Side-chain changes in a minibinder against a Cache domain protein

The target was a Cache domain-containing protein from Bacillaceae, possibly a single domain of a longer chain. Its site spanned a helix near the N-terminus, the face of several strands and the neighboring loops.

Target sequence: MDREHHQQLLNDFLQSNPEIEAVWSNHLDGTFVYSNPPAGLINAKARPWFIEASKGRTYVSDPYTSALTKRPCITISSPIYDHDRIVGVISVDLSMEMNE

The binder was an 84-residue minibinder that met this site with two helices.

Starting sequence: NRRRLRRRLRYLDRRIRKVLERIITLFVKEFSNSERYRERKERGEETEEIRRRYEEILREIRRQMSEAFRELKRLFREFFRALQ

Backbone model:
């Protein structure tokens, strides 16, 4: 759960995939490893996407209006594994924009 | 027919959710492979064969990711068109 490695990988995801509007990762205590754009939230432990993903489930939100872009988006989150152990959470916001 | 519209929207929702799950699974797969490769480099265990194998895995994950995003965009268009 190295911040510099997360920064490199998550920024690469963001740059390589125009559909992604935000990327972030969390330690299991809910604090952020890295976020782009920077997180306004200090700790995610009460958020449904974090709770579900930290239990080993893939989380998929209903569509909602992004506070960041003002366009429809979906949040998806997944556990990060080290071998068979969950060590964190990775999440993205995806644009529902139809243009290519 | 409203019954037909509801069935179409449920079908599209299921397809969209499957594709979204695939996308995040691919992200996690890339993440896991990147960590594994980084650990080998830090231990001084990198060979040219290991590097080439990692690059092949990465290219395939990214190809599948591109394919998944293309499918997602098609499904989003169909879903929003059906709502109009």
């Amino acid at each position: 759960m190295d911040r510099e490695h997360h920064q490199q990988l998550l920024n690469d995801f963001l740059q390589s995939n125009p559909e992604i509007e935000a990327v972030w990762s969390n330690h299991l205590d809910g604090t952020f490893v890295y976020s782009n754009p920077p997180a306004g939230l200090i700790n995610a432990k009460a958020r449904p996407w974090f709770i579900e993903a930290s239990k080993g489930r893939t989380y998929v939100s209903d569509p909602y209006t992004s506070a960041l872009t003002k366009r429809p988006c979906i949040t998806i989150s997944s556990p990060i594994y080290d071998h068979d152990r969950i060590v964190g959470v990775i999440s993205v916001d995806l644009s529902m924009e139809m243009n290519e | 027919n409203r019954r037909r519209l509801r069935r179409r929207l449920r079908y599209l929702d299921r397809r969209i959710r499957k594709v979204l799950e695939r996308i995040i699974t691919l992200f996690v797969k890339e993440f896991s492979n990147s960590e594994r490769y980084r650990e080998r480099k830090e231990r001084g265990e990198e060979t040219e064969e290991i590097r080439r194998r990692y690059e092949e895995i990465l290219r395939e994950i990214r190809r599948q990711m591109s394919e998944a995003f293309r499918e997602l965009k098609r499904l989003f268009r169909e879903f929003f068109r059906a709502l109009q």

All structures and outcomes here were computed, so every verdict on binding is a prediction, not a measurement. Each variant was made from the baseline, meaning the best design up to that point, and compared with it. Changes always refer to the binder.

The first variant combined F27E, E35D, K73A and R77Q. The binder's Phe27 had rested against target Phe13, Ile20 and Val92, and its Glu35 had hydrogen-bonded to target His5. On the second helix, Lys73 had touched target Glu100, while Arg77 had grazed target Met98 and Glu100. The set was predicted to be very harmful. No reliable bound arrangement emerged. Placing a charge among hydrophobic side chains at position 27 was a plausible cause, though the changes could not be separated.

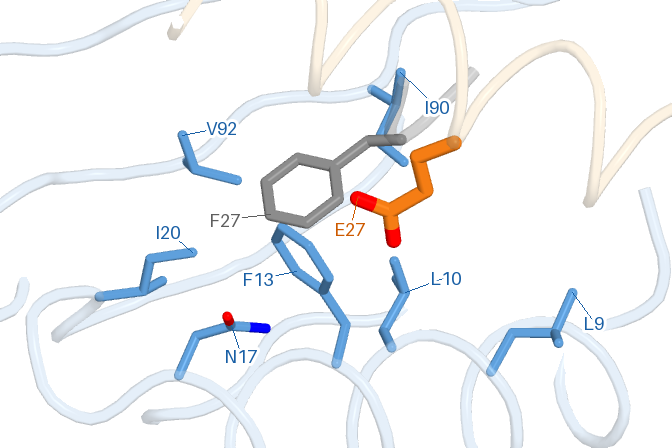
F27E, with the old side chain in gray, the new one in orange and target residues, including Phe13, Ile20 and Val92, in blue. In every panel, a dashed line is a polar contact in that particular model; the discussion ignores those that don't recur across predictions.

F76L altered a second-helix residue that lay against target Ile74, Met96 and Met98. The calculation disfavored it. Leucine kept both methionines but lost Ile74, suggesting that the ring's longer reach mattered here.

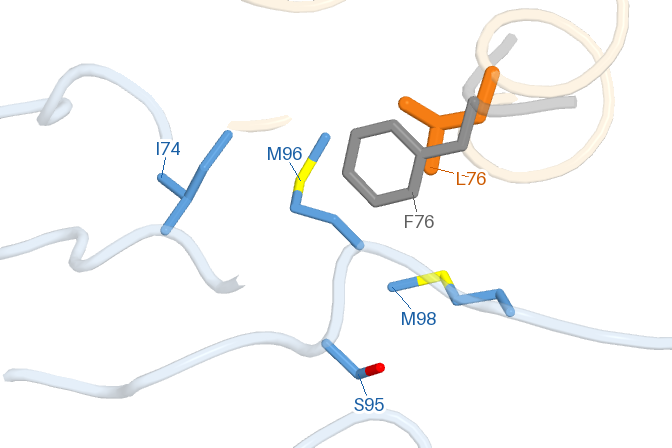
F76L beside target Ile74, Met96 and Met98.

F69Y added a hydroxyl to another second-helix ring, which touched target Asn17, Glu19, Ile20 and Leu94. This was strongly disfavored. Tyrosine hydrogen-bonded to Asn17 but lost the other partners, and contacts along the binder's first helix shifted too. The hydroxyl probably could not fit without displacing the ring, and a new hydrogen bond need not repay lost packing.

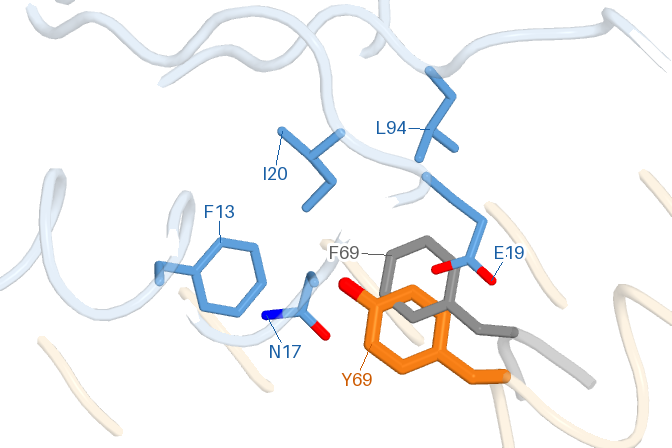
F69Y among target Asn17, Glu19, Ile20 and Leu94.

On the binder's first helix, Leu20 sat against target Val60, Ile74 and Ile76. Exchanging it for its isomer, L20I, was predicted to do great harm. The binder could no longer be placed with confidence, so no contacts explained the result. Isoleucine branches closer to the backbone, and that shape may have fitted poorly despite its similar hydrophobicity.

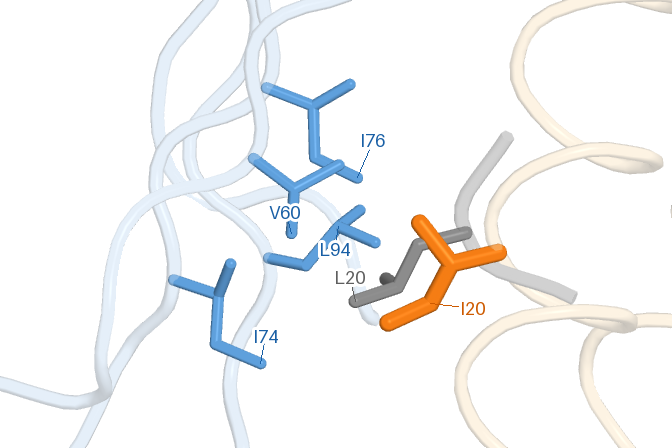
L20I facing target Val60, Ile74, Ile76 and Leu94.

E35M replaced the first-helix glutamate that leaned on target His5 and hydrogen-bonded to it. The calculation favored this variant, which became the baseline. Methionine lay against both His5 and Leu9 of the target helix. Nearby, binder Ser34 lost its hydrogen bond to target His5, binder Glu42 gained one, and binder Arg38 bonded to target Gln8. A flexible nonpolar chain likely covered Leu9 better than a carboxylate could, although the rearranged bonds may also have contributed.

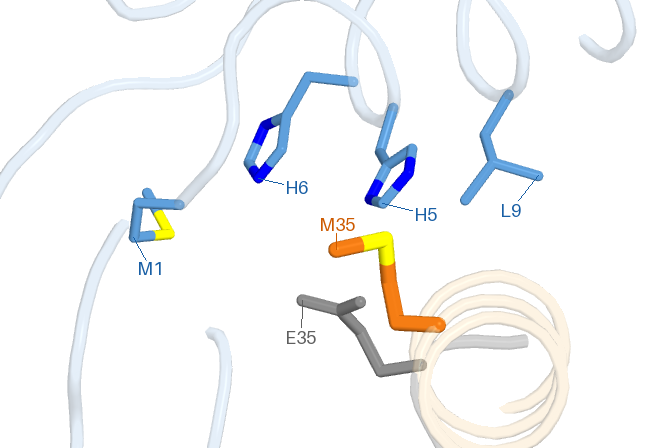
E35M near target His5, His6 and Leu9.

The next variant carried R17E, E30K, R38K and E42H, all on the first helix. Arg17 had formed a salt bridge with target Asp62 and touched target Val60, bonding to its backbone. Binder Glu30 had sat near the similarly charged target Asp12, while binder Arg38 and Glu42 had bonded to target Gln8 and His5, respectively. Together the changes were heavily disfavored. The new Lys30 and Lys38 made salt bridges to target Asp12 and Asp2, but Glu17 hardly reached the target, His42 had no lasting partner, and Met35 slipped off target Leu9. These losses apparently outweighed the new charge pairs, with no single change clearly responsible.

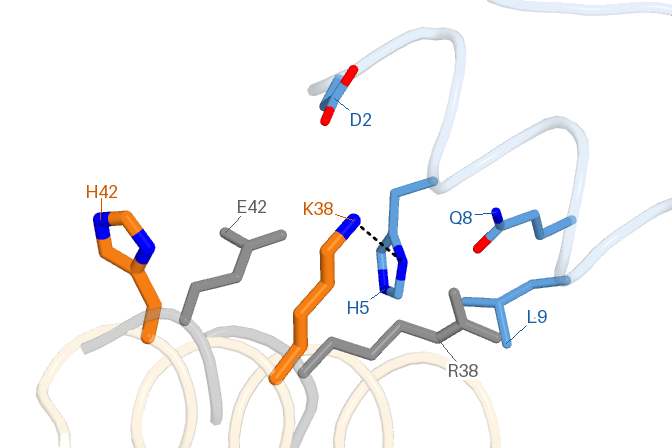
R38K and E42H with target Asp2, His5, Gln8 and Leu9.

L20G removed the side chain that met target Val60, Ile74 and Ile76. It was predicted to be severely harmful. Glycine only skimmed Val60 and Ile76, and the binder's second helix lost its contacts with target Met98. Glycine probably left a gap in the hydrophobic interface, and its flexibility may also have weakened the helix.

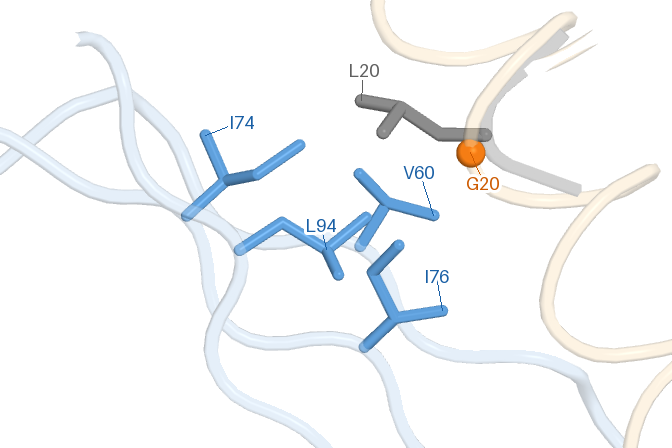
L20G opposite target Val60, Ile74, Ile76 and Leu94.

E30K, M35L, L72Q and F76N were tried together. In the baseline, Glu30 lay near target Asp12, Met35 covered target His5 and Leu9, Leu72 touched target Met98, and Phe76 spanned target Ile74, Met96 and Met98. The calculation disfavored this set by a wide margin. Lys30 paired with target Asp12 and Leu35 kept methionine's partners, but Gln72 and Asn76 made only glancing contact. Polar amides likely suited that nonpolar patch badly, in keeping with the earlier cost of shrinking Phe76, although neither change was tested alone.

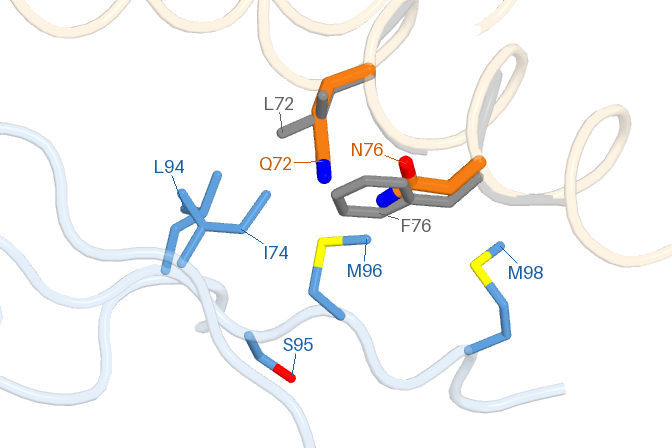
F76N and L72Q alongside target Ile74, Leu94, Met96 and Met98.

F27R put arginine in place of the ring that, in this baseline, contacted target Phe13 and Val92. The change was predicted to be very harmful, and it left no trustworthy model of the complex. Charges of both signs had now fared badly here, probably because burying either strips away its water without offering a partner.

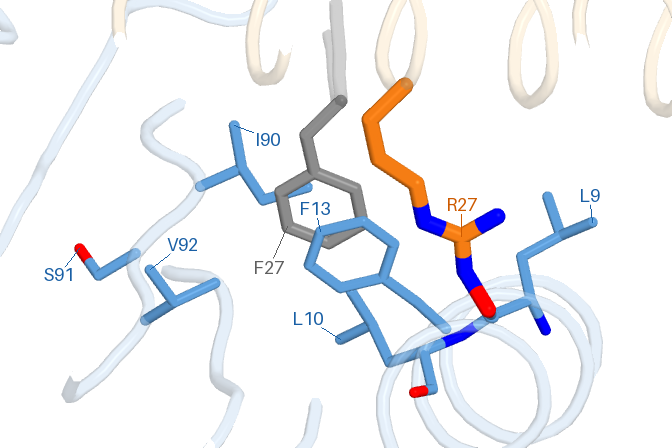
F27R amid target Leu10, Phe13, Ile90 and Val92.

The binder's Arg38 lay along target His5 and hydrogen-bonded to target Gln8. R38H was predicted to be harmless, with no clear gain, so the baseline kept arginine. Histidine merely brushed His5 and made no bond to Gln8, which suggested that this bond was worth little. Water often competes effectively for such polar groups.

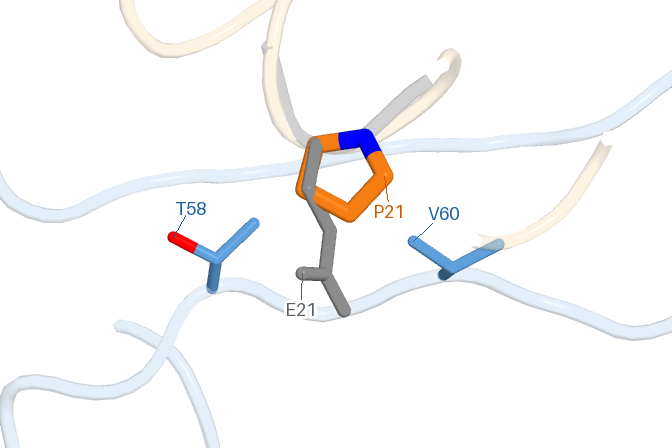
R38H next to target His5, Gln8 and Leu9.

F27L returned to the ring that touched target Phe13 and Val92. It was predicted to be helpful and joined E35M in the baseline. Leucine held both partners and also reached target Ile20, while binder Ile23 and Ile24 picked up target Ile76 and Ser77, respectively. A smaller side chain that remained hydrophobic may have let the first helix settle more closely onto the strands.

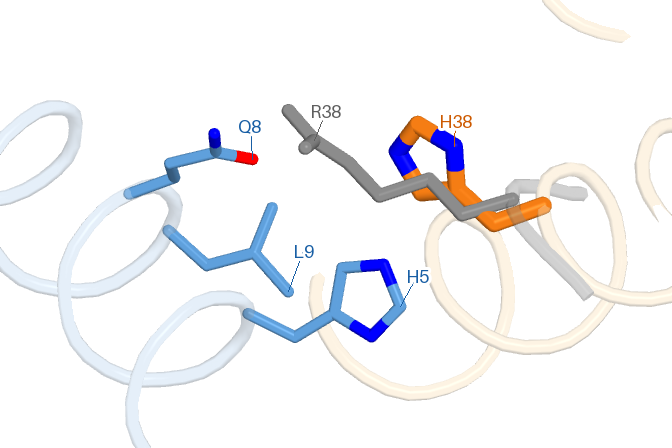
F27L amid target Phe13, Ile20, Ile90 and Val92.

About one helical turn away, I24L changed a residue resting on the target strand at Ile76, Ser77 and Ser78. The calculation disfavored the swap. Leucine retained those contacts and added target Thr58, but binder Leu20 and Ile23 both lost target Ile76. The new shape seemed to gain contact at its neighbors' expense.

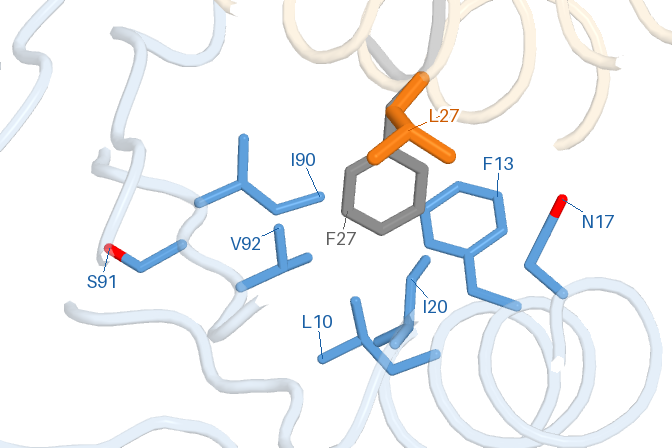
I24L over target Thr58, Ile76, Ser77 and Ser78.

Near the end of the binder's second helix, Phe80 leaned on target Met96. F80R came out as harmless in the prediction, essentially level with the baseline, and was not adopted. Arginine only grazed Met96, so the ring's packing was presumably dispensable. A position this near the chain end may have let the charge stay in water.

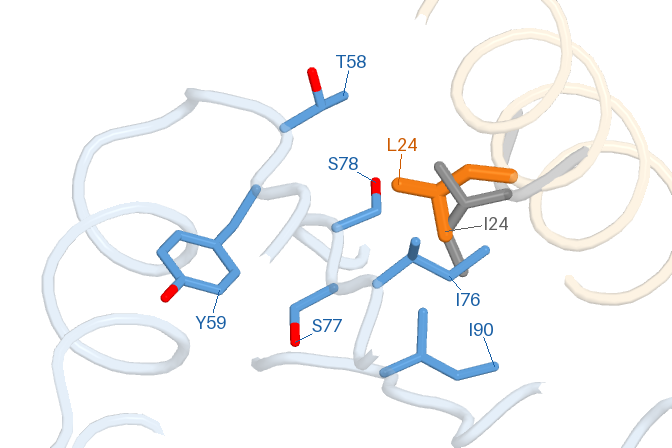
F80R beside target Met96.

T25R lengthened a first-helix residue that had no consistent contact with the target. The calculation was indifferent, and threonine stayed. Arginine just reached target Thr58, probably too lightly to matter.

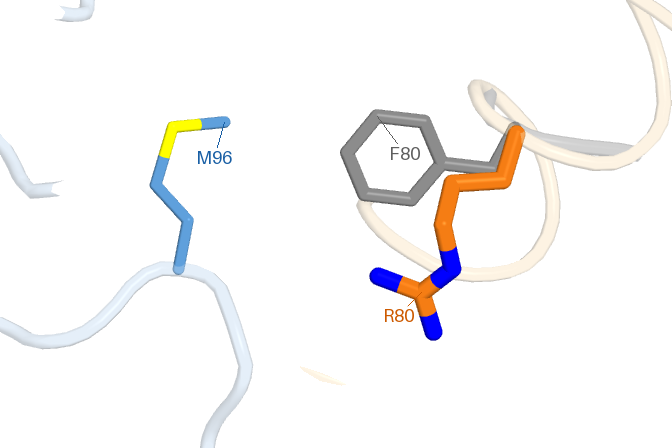
T25R near target Thr58.

Another variant combined L27F, E30H, K73Q and F76I. Leu27 had contacted target Phe13, Ile20 and Val92, and Glu30 had lain on target Phe13 near Asp12. Binder Lys73 had touched target Met98 and formed a salt bridge with target Glu19, while Phe76 had covered target Ile74, Met96 and Met98. The combination was predicted to be highly harmful. The restored Phe27 traded target Ile20 for Leu10 and Ile90, and His30 made only faint contact. Gln73 replaced the salt bridge with a hydrogen bond, and the binder's new Ile76 missed target Ile74. Earlier single changes made positions 27 and 76 reasonable suspects, but their shares of the loss were unknown.

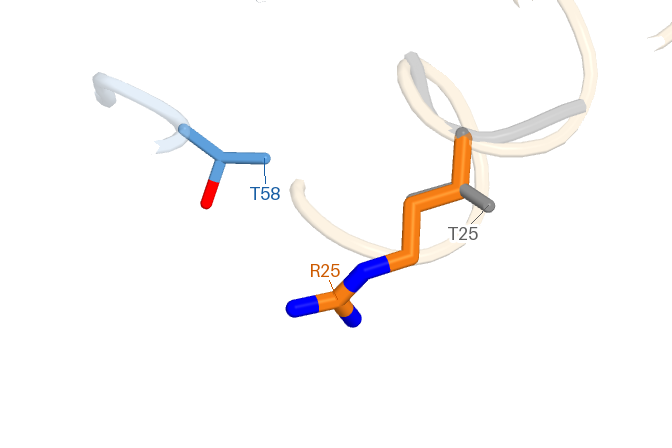

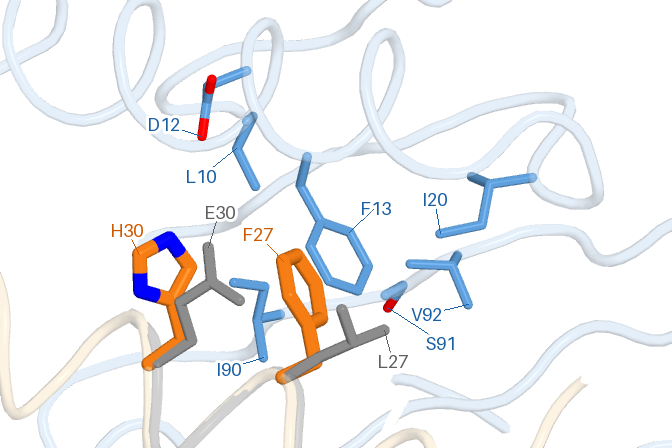

L27F and E30H with target Asp12, Phe13, Ile20 and Val92.

E21Q, S34G, R38L and F80R were also made together. Binder Glu21 had touched target Thr58, Ser34 had touched target Leu9, Arg38 had engaged target His5 and Gln8, and Phe80 had rested on target Met96. This variant was favored by the calculation and became the baseline. Gln21 hydrogen-bonded to target Thr58, and Arg80 to the backbone of target Met96. Gly34 scarcely met target Leu9, but Leu38 covered it along with His5 and Gln8, and binder Phe31 and Met35 gained target Leu10 and His6, respectively. Closer nonpolar packing on the target helix may have offset a lost salt bridge between binder Arg62 and target Asp12. No one change could take the credit, and F80R alone had been neutral.

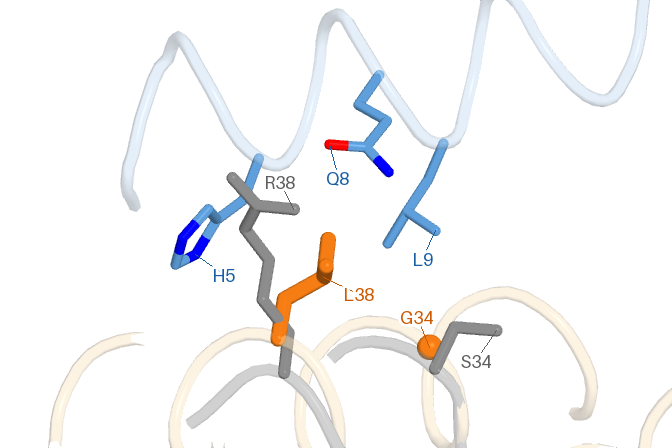
R38L and S34G against target His5, Gln8 and Leu9.

That variant was the best design overall, carrying E21Q, F27L, S34G, E35M, R38L and F80R. The calculation strongly favored it over the starting design and modelled its interface with confidence.

Final sequence: NRRRLRRRLRYLDRRIRKVLQRIITLLVKEFSNGMRYLERKERGEETEEIRRRYEEILREIRRQMSEAFRELKRLFREFRRALQ

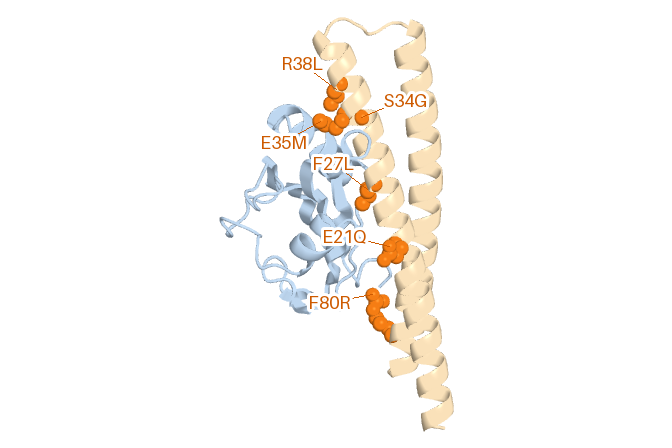
The whole final complex, with the target in pale blue, the binder in pale orange and side chains that differ from the start as orange spheres.

Taken together, the predictions favored a hydrophobic binding face with closely matched shapes. On the binder's first helix, that meant leucine at 20 and isoleucine at 24 over the target strands, leucine at 27 against target Phe13, Ile20 and Val92, and methionine at 35 on the target helix. Binder Phe31 also packed there but was never varied. On the second helix, they favored phenylalanine at 69 near target Leu94, and at 76, where it spanned target Ile74, Met96 and Met98. Binder positions 25, 38 and 80 tolerated the single changes tried, while Gln21, Gly34, Leu38 and Arg80 were favored only as a group.

The predictions argued against charge at binder position 27, glycine or isoleucine at 20, proline at 21, leucine at 24, a hydroxyl on the ring at 69 and smaller side chains at 76. They gave little reason to trade this central packing for an extra salt bridge or hydrogen bond.